Replacements in a nanobody against a DUF6455 protein

The surface covered by this nanobody was a largely helical face of a DUF6455 domain-containing protein from Alphaproteobacteria, where aromatic and aliphatic side chains lay among charged ones. All structures and binding outcomes described here were computed, and none was measured in an assay.

Target sequence: MQFGAQHWPQTDRVWRQFALMDLVMERMDVDQVLAARKSGGTAMAAARATCLSCPLHRECRSRLAHNCASTHLKQLCPNASFFEDCRRMRPQA

Starting nanobody: QLQLVESGGGLVQAGGSMRLSCAASRNILLYAMGWHRQAPGKQRELVAKIALSLKEYADSVKGRFTISRDNTKNTVYLQMNSLKVEDTAVYYCAAEDILNMETYWGQGTQVTVSS

Computed backbone of the complex, before any changes:
């Protein structure tokens, strides 16, 4: 129901917050497939719940808009530990 | 500032398939992308939307339509299978900047499904 076919309130608040989380994950070089599969998907569900309740979402958006280094996002984000665990592995060559 | 150009529409028989494309003038990484449609005499309605890992579909198209994106080509696609006459509409590409929430629309492409 949250994302019903009859409405584009462009994105609703929940969907918008999850899209913001995706940008953070991209900026921190997270392997999104690995993150989605971690603990059978329960790790991502918990991360999304944490992000929804995060009081720092405006600061997070501001940091992303100003292209702050990933270390600044890591210091801000309550999901930083999870994202760090799922970072893209360094390629051999 | 962001320009969106839809293509791929046309005439197709019921039960057929069609793929719509939406080419963006800039990198689409920071945008939530979507397809909307407007049938004659009806309000514009959301069909599908996509961000990096998130997809959502209108109930009326679930299982028949697939949204996807190719960030290297700055392009979003809508694969439409098992088309019905009721899918006849002008299909519009839309983008919302995730950070500042500005919205951009394409000009639309006509899809006509004949019985």
């Amino acid at each position: 129901m949250q994302f019903g076919a009859q409405h584009w309130p462009q994105t609703d608040r929940v969907w918008r917050q999850f899209a913001l989380m995706d940008l953070v994950m991209e900026r921190m070089d997270v392997d999104q497939v690995l993150a989605a599969r971690k603990s059978g998907g329960t790790a991502m569900a918990a991360a999304r719940a944490t992000c929804l309740s995060c009081p720092l979402h405006r600061e997070c958006r501001s940091r992303l808009a100003h292209n702050c280094a990933s270390t600044h996002l890591k210091q801000l984000c309550p999901n930083a530990s999870f994202f760090e665990d799922c970072r893209r592995m360094r390629p051999q060559a | 500032q962001l320009q969106l150009v839809e293509s791929g529409g046309g005439l197709v028989q019921a039960g057929g398939s069609m793929r719509l494309s939406c080419a963006a003038s800039r990198n689409i990484l920071l945008y939530a992308m979507g397809w909307h449609r407007q049938a004659p005499g009806k309000q514009r309605e959301l069909v599908a939307k996509i961000a990096l890992s998130l997809k959502e579909y209108a109930d009326s198209v679930k299982g028949r339509f697939t949204i996807s994106r190719d960030n290297t080509k700055n392009t979003v696609y809508l694969q439409m299978n098992s088309l019905k006459v009721e899918d006849t509409a002008v299909y519009y590409c839309a983008a919302e900047d995730i950070l500042n929430m500005e919205t951009y629309w394409g000009q639309g492409t006509q899809v006509t499904v004949s019985s």

Numbering runs sequentially along each chain and follows no antibody scheme. At the start, the binder's CDR1 lay against target L23 and E26, its CDR2 covered the stretch around W15 and D22, and its CDR3 reached from R16 across to L64 and A65. Each mutant was made from the template, meaning the best design so far, and was compared with it. Every replacement was in the binder.

The first mutant carried T103S in CDR3, where the threonine had no steady contact with the target. Predicted binding came out about equal to the template's, so the replacement was not kept. The serine only grazed target W8, and the lost methyl group had probably contributed little.

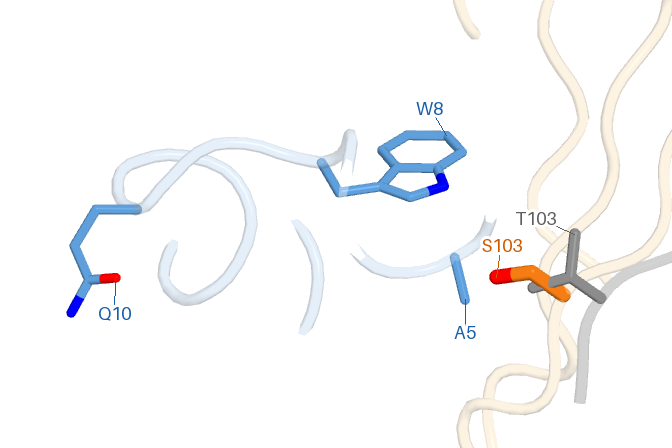
T103S near target A5, W8 and Q10, with the old side chain gray, the new one orange and target residues blue. Each close-up shows one of several predicted models, with close polar atoms joined by dashes; the discussion ignores those that don't recur across predictions.

L29F replaced a CDR1 leucine that rested on target E26. This mutant was predicted to stick about as well as the template, which stayed unchanged. The phenylalanine reached target L23 as well as E26, but the extra contact brought no evident benefit.

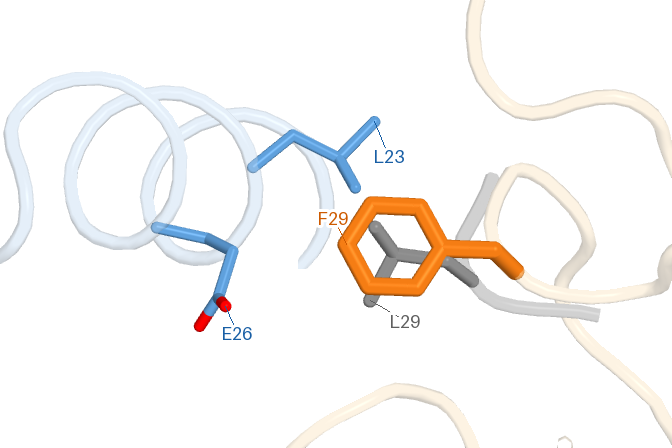
L29F beside target L23 and E26.

M101L changed a CDR3 methionine lying against target R16. The modelled hold was neither tighter nor looser, and methionine stayed. Leucine met the same arginine, suggesting that one medium-sized nonpolar side chain could stand in for the other.

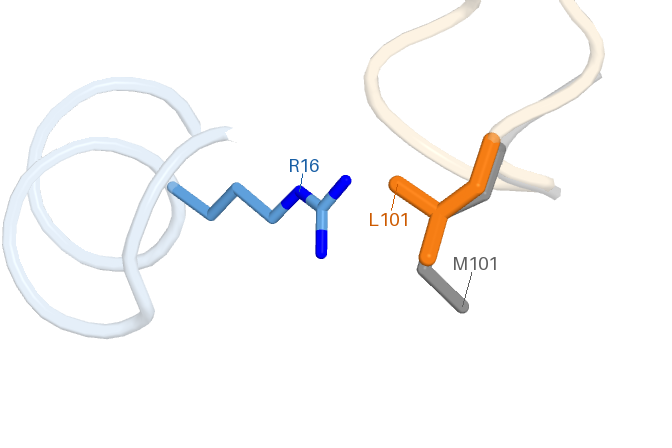
M101L beside target R16.

I50H altered a CDR2 isoleucine that only brushed target W15. The mutant showed a large loss in predicted affinity and was dropped. It could not be placed reliably on the target, and so faint an original contact did not explain the loss. The isoleucine may have faced inward and supported CDR2, a job poorly suited to a polar ring.

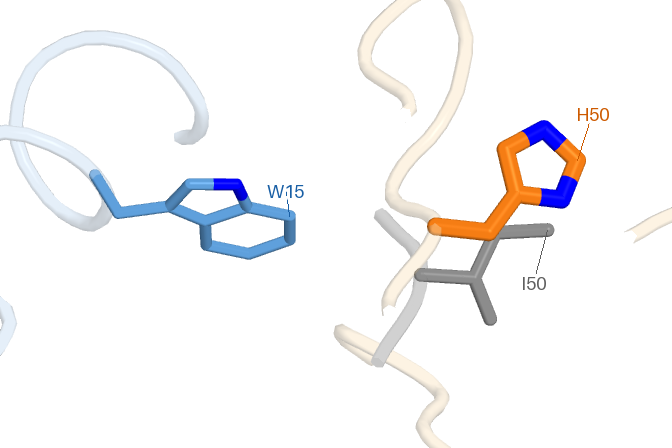
I50H near target W15.

The next mutant combined L54V and L99K. In CDR2, L54 had nestled against target W15, F18 and A19, while in CDR3, L99 had sat among target L23, R61, L64 and A65. Swapped into the template, the pair severely impaired predicted binding and was discarded. No dependable pose emerged. Valine might have been too short for its patch, and lysine brought a positive charge toward leucines and an arginine, but the two effects could not be separated.

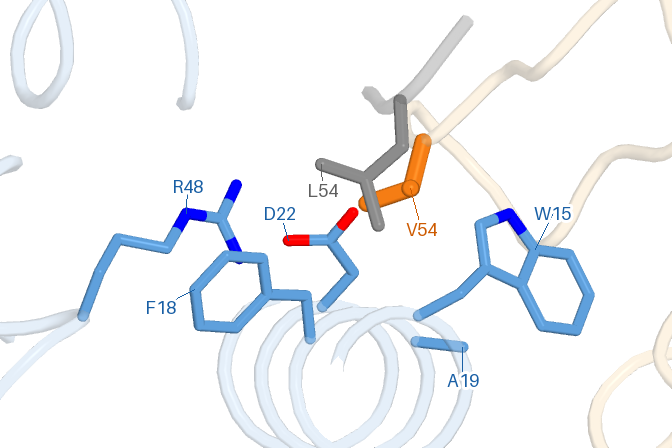
L54V with target W15, F18, A19, D22 and R48.

I50E returned to the isoleucine at the fringe of target W15. Computed binding came out weaker than for the template, which kept I50. The binding geometry was again uncertain. Both histidine and glutamate had now done harm, consistent with a need for a hydrophobic side chain within the nanobody's own fold.

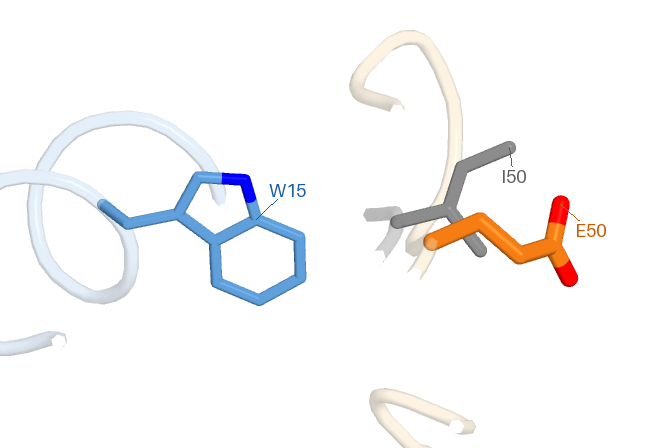
I50E near target W15.

L54Q changed only the leucine covering target W15, F18 and A19. This mutant was predicted to stick less well than the template and was set aside. It gave no trustworthy pose to inspect, but a polar amide was probably a poor partner for aromatic rings and a methyl group. Burying an amide costs hydrogen bonds to water that such a patch cannot repay.

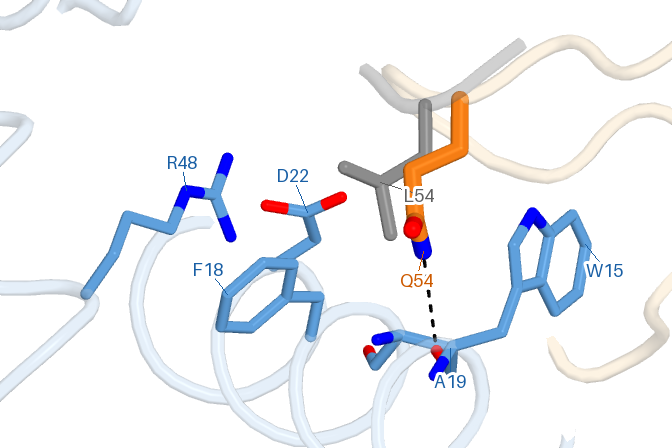
L54Q with target W15, F18, A19, D22 and R48.

L99D put aspartate in place of the leucine among target L23, R61, L64 and A65. The modelled hold became far looser, and the template stood. No convincing pose was found. Although R61 offered an opposite charge, the rest of the site was nonpolar, and stripping water from a carboxylate there likely cost more than any attraction returned.

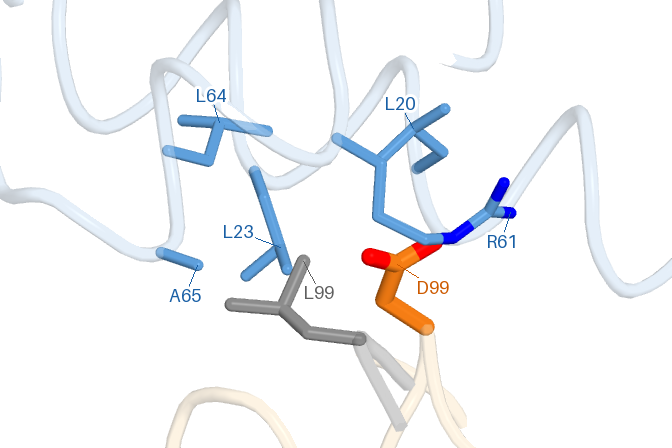
L99D laid onto the template's pose, with target L20, L23, R61, L64 and A65.

L99P replaced the same leucine, with the same target neighbours. The mutant showed a gain in predicted affinity and became the template. Proline kept the contacts with target L23, R61, L64 and A65, and binder L52 gained one with target E26. Proline is nonpolar and its ring restricts the backbone, so it may have steadied CDR3 in a shape that fitted the site.

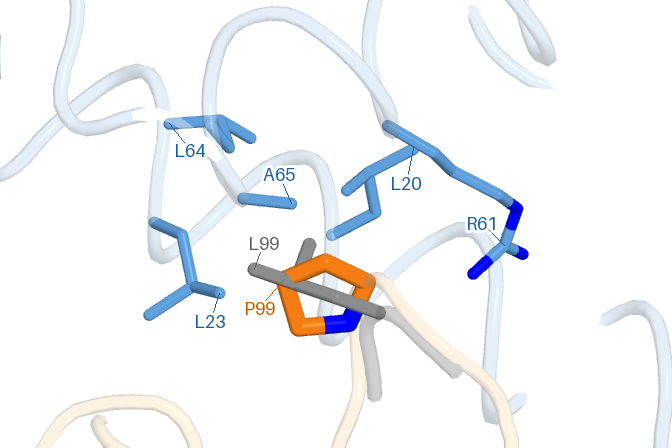
L99P with target L20, L23, R61, L64 and A65.

E56Y changed a CDR2 glutamate that just skimmed target W15. Introduced into the new template, it left predicted binding essentially unaltered and was not kept. Tyrosine also made only glancing contact with W15, so its ring apparently found little to rest on in this pose.

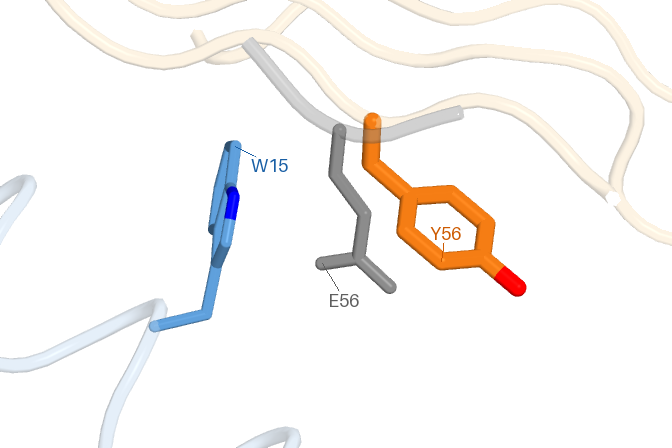
E56Y near target W15.

E96Q removed the charge from the CDR3 glutamate that formed a salt bridge with target R16. Predicted binding came out weaker, and E96 stayed. The glutamine lay against target P9 instead. Binder L30 gained contact with target E26, but binder L52 lost target L23, and binder P99 and M101 both lost target R61. Since glutamine is nearly the same size as glutamate, the charge was probably what anchored this part of the loop.

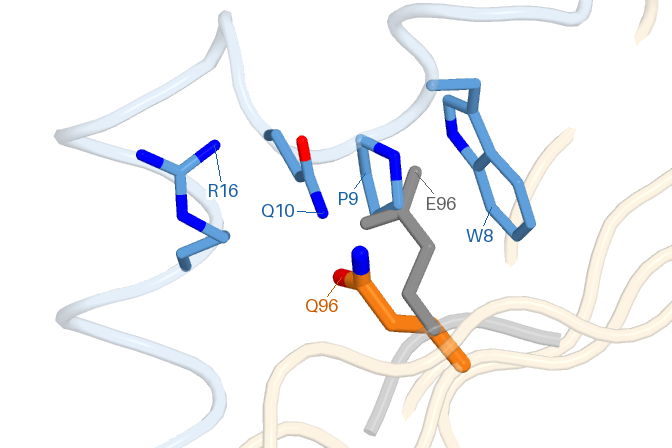
E96Q with target W8, P9, Q10 and R16.

L29F and M101E were then made together. In the current template, L29 only grazed target L23, and M101 lay against target R61. The double mutant was predicted to stick better and became the template. F29 rested on target E26, while E101 stayed against R61 and formed a salt bridge with it. Binder L52 and I98 lost contact with target L23, as did binder P99 with R61. The new charge pair was a plausible source of the gain, given that L29F had made little difference earlier, but this mutant alone could not assign the credit.

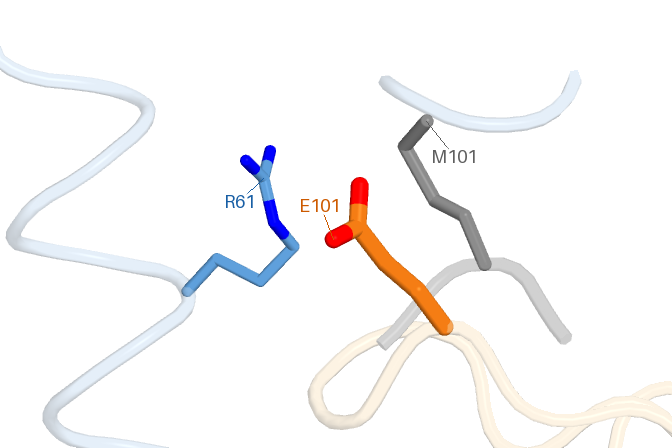
M101E beside target R61.

E56Y was tried again, on a template in which E56 now leaned against target W15. The modelled hold became tighter, and the tyrosine was carried forward with F29, P99 and E101. The binder shifted on the target, and Y56 lay against both target Q10 and W15. The intervening replacements had perhaps brought this position close enough for a broad aromatic ring to be useful. The value of a replacement thus depended on the sequence around it.

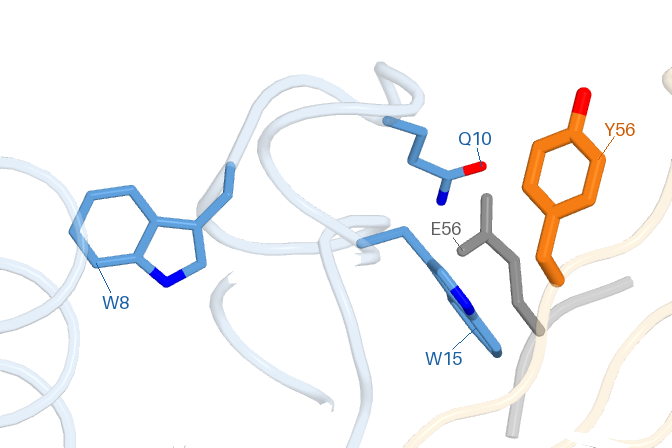
E56Y with target W8, Q10 and W15.

P99D replaced the proline that now touched target L23, L64 and A65. The mutant showed a large loss in predicted affinity and was rejected. As with the earlier aspartate here, no reliable pose resulted. A charge in this nonpolar site was again the likely problem, possibly compounded by a more flexible loop.

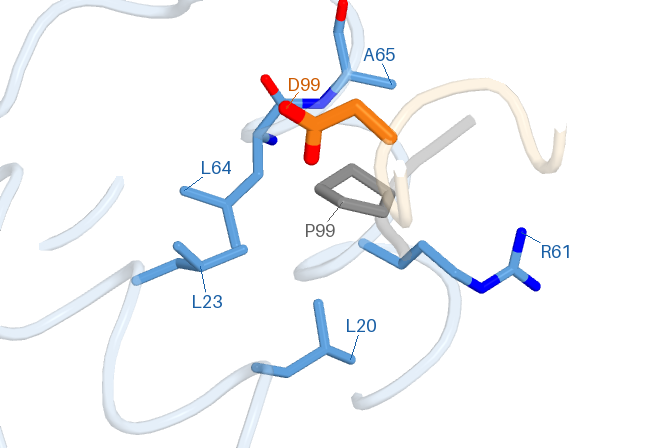
P99D laid onto the template's pose, with target L20, L23, R61, L64 and A65.

S53N and Y56G came together in CDR2. S53 had hydrogen-bonded to target D22 and R48, with a backbone bond to D22 as well, and Y56 had covered target Q10 and W15. Swapped into the template, the pair impaired predicted binding and was not kept. In a shifted pose, N53 touched D22 without those bonds and instead hydrogen-bonded to target Q32, while G56 made no lasting contact. New contacts of binder A32 with target W15 and binder L52 with target L23 did not compensate. The lost serine bonds, the missing ring or both could have been responsible.

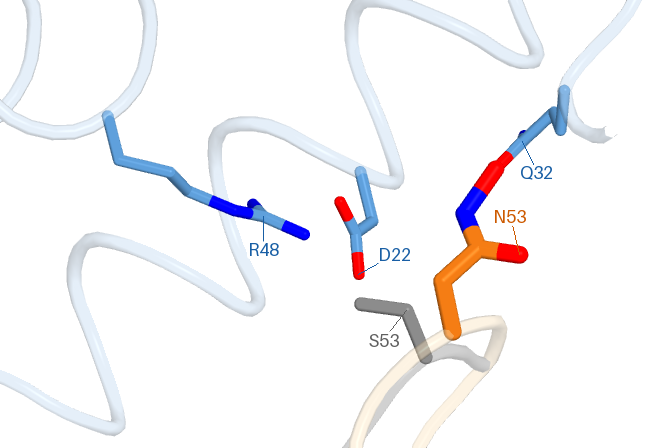
S53N with target D22, Q32 and R48.

Another mutant paired L52I with E96V. In CDR2, L52 had lain against target D22 and E26, while E96 had held its salt bridge with target R16. Computed binding came out weaker, leaving the template unchanged. The pose moved, with I52 adding target L23 and a backbone hydrogen bond to D22, and V96 meeting target W8. Binder A51 gained target A19 and D22, and binder S53 traded target R48 for Q32, while binder L54 and N100 lost target A19 and A65, respectively. Loss of the salt bridge would fit the E96Q result, although the isoleucine's share remained unknown.

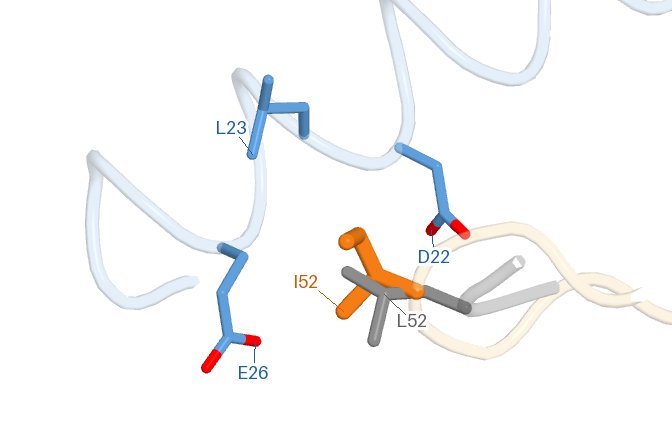
L52I with target D22, L23 and E26.

E101L replaced the glutamate that lay along target R61 and paired with its charge. This mutant was predicted to stick less well than the template, so E101 stayed. Leucine still touched R61 but could not form the salt bridge, and target W15 lost contact with binder Y56 while gaining binder A32. As a single replacement, it supported the inference that the negative charge at position 101 mattered beyond simple packing.

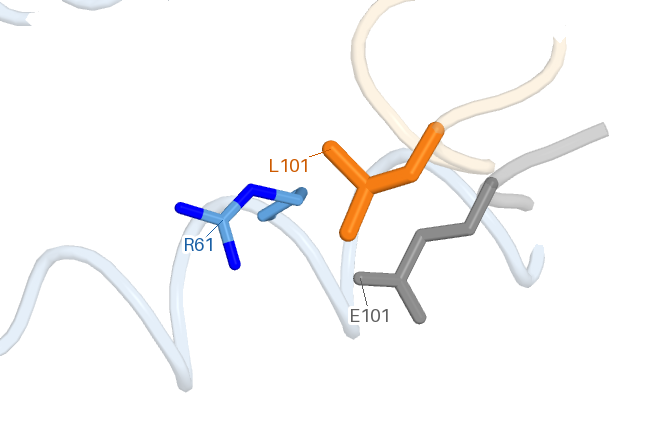
E101L beside target R61.

The best design overall carried L29F, E56Y, L99P and M101E. Its predicted binding was far better than that of the starting nanobody, although its interface was modelled with only moderate confidence.

Final nanobody: QLQLVESGGGLVQAGGSMRLSCAASRNIFLYAMGWHRQAPGKQRELVAKIALSLKYYADSVKGRFTISRDNTKNTVYLQMNSLKVEDTAVYYCAAEDIPNEETYWGQGTQVTVSS

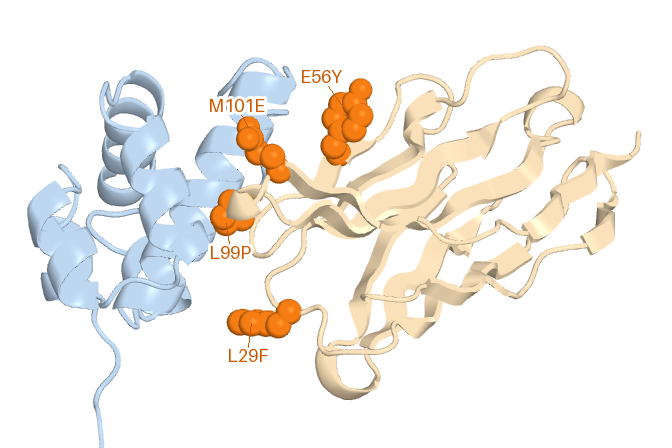
The whole final complex, with the target pale blue, the binder pale orange and the side chains that differ from the start as orange spheres.

Taken together, the predictions favored nonpolar side chains on the target's hydrophobic patches and acidic ones facing its R16 and R61. Leucine at binder position 54 suited target W15, F18 and A19, and proline at 99 suited target L23, L64 and A65. Glutamates at binder positions 96 and 101 supplied the salt bridges. Tyrosine at 56 helped against target Q10 and W15, though only once F29 and E101 were present. Serine at 53 provided hydrogen bonds to target D22 and R48, but was never tested alone, and F29 showed no benefit by itself.

The predictions argued against neutralizing either of those glutamates, placing a polar amide at 54, or putting a charge at 99, particularly aspartate. They also favored keeping isoleucine at binder position 50, where polar replacements were costly even though the residue scarcely met the target.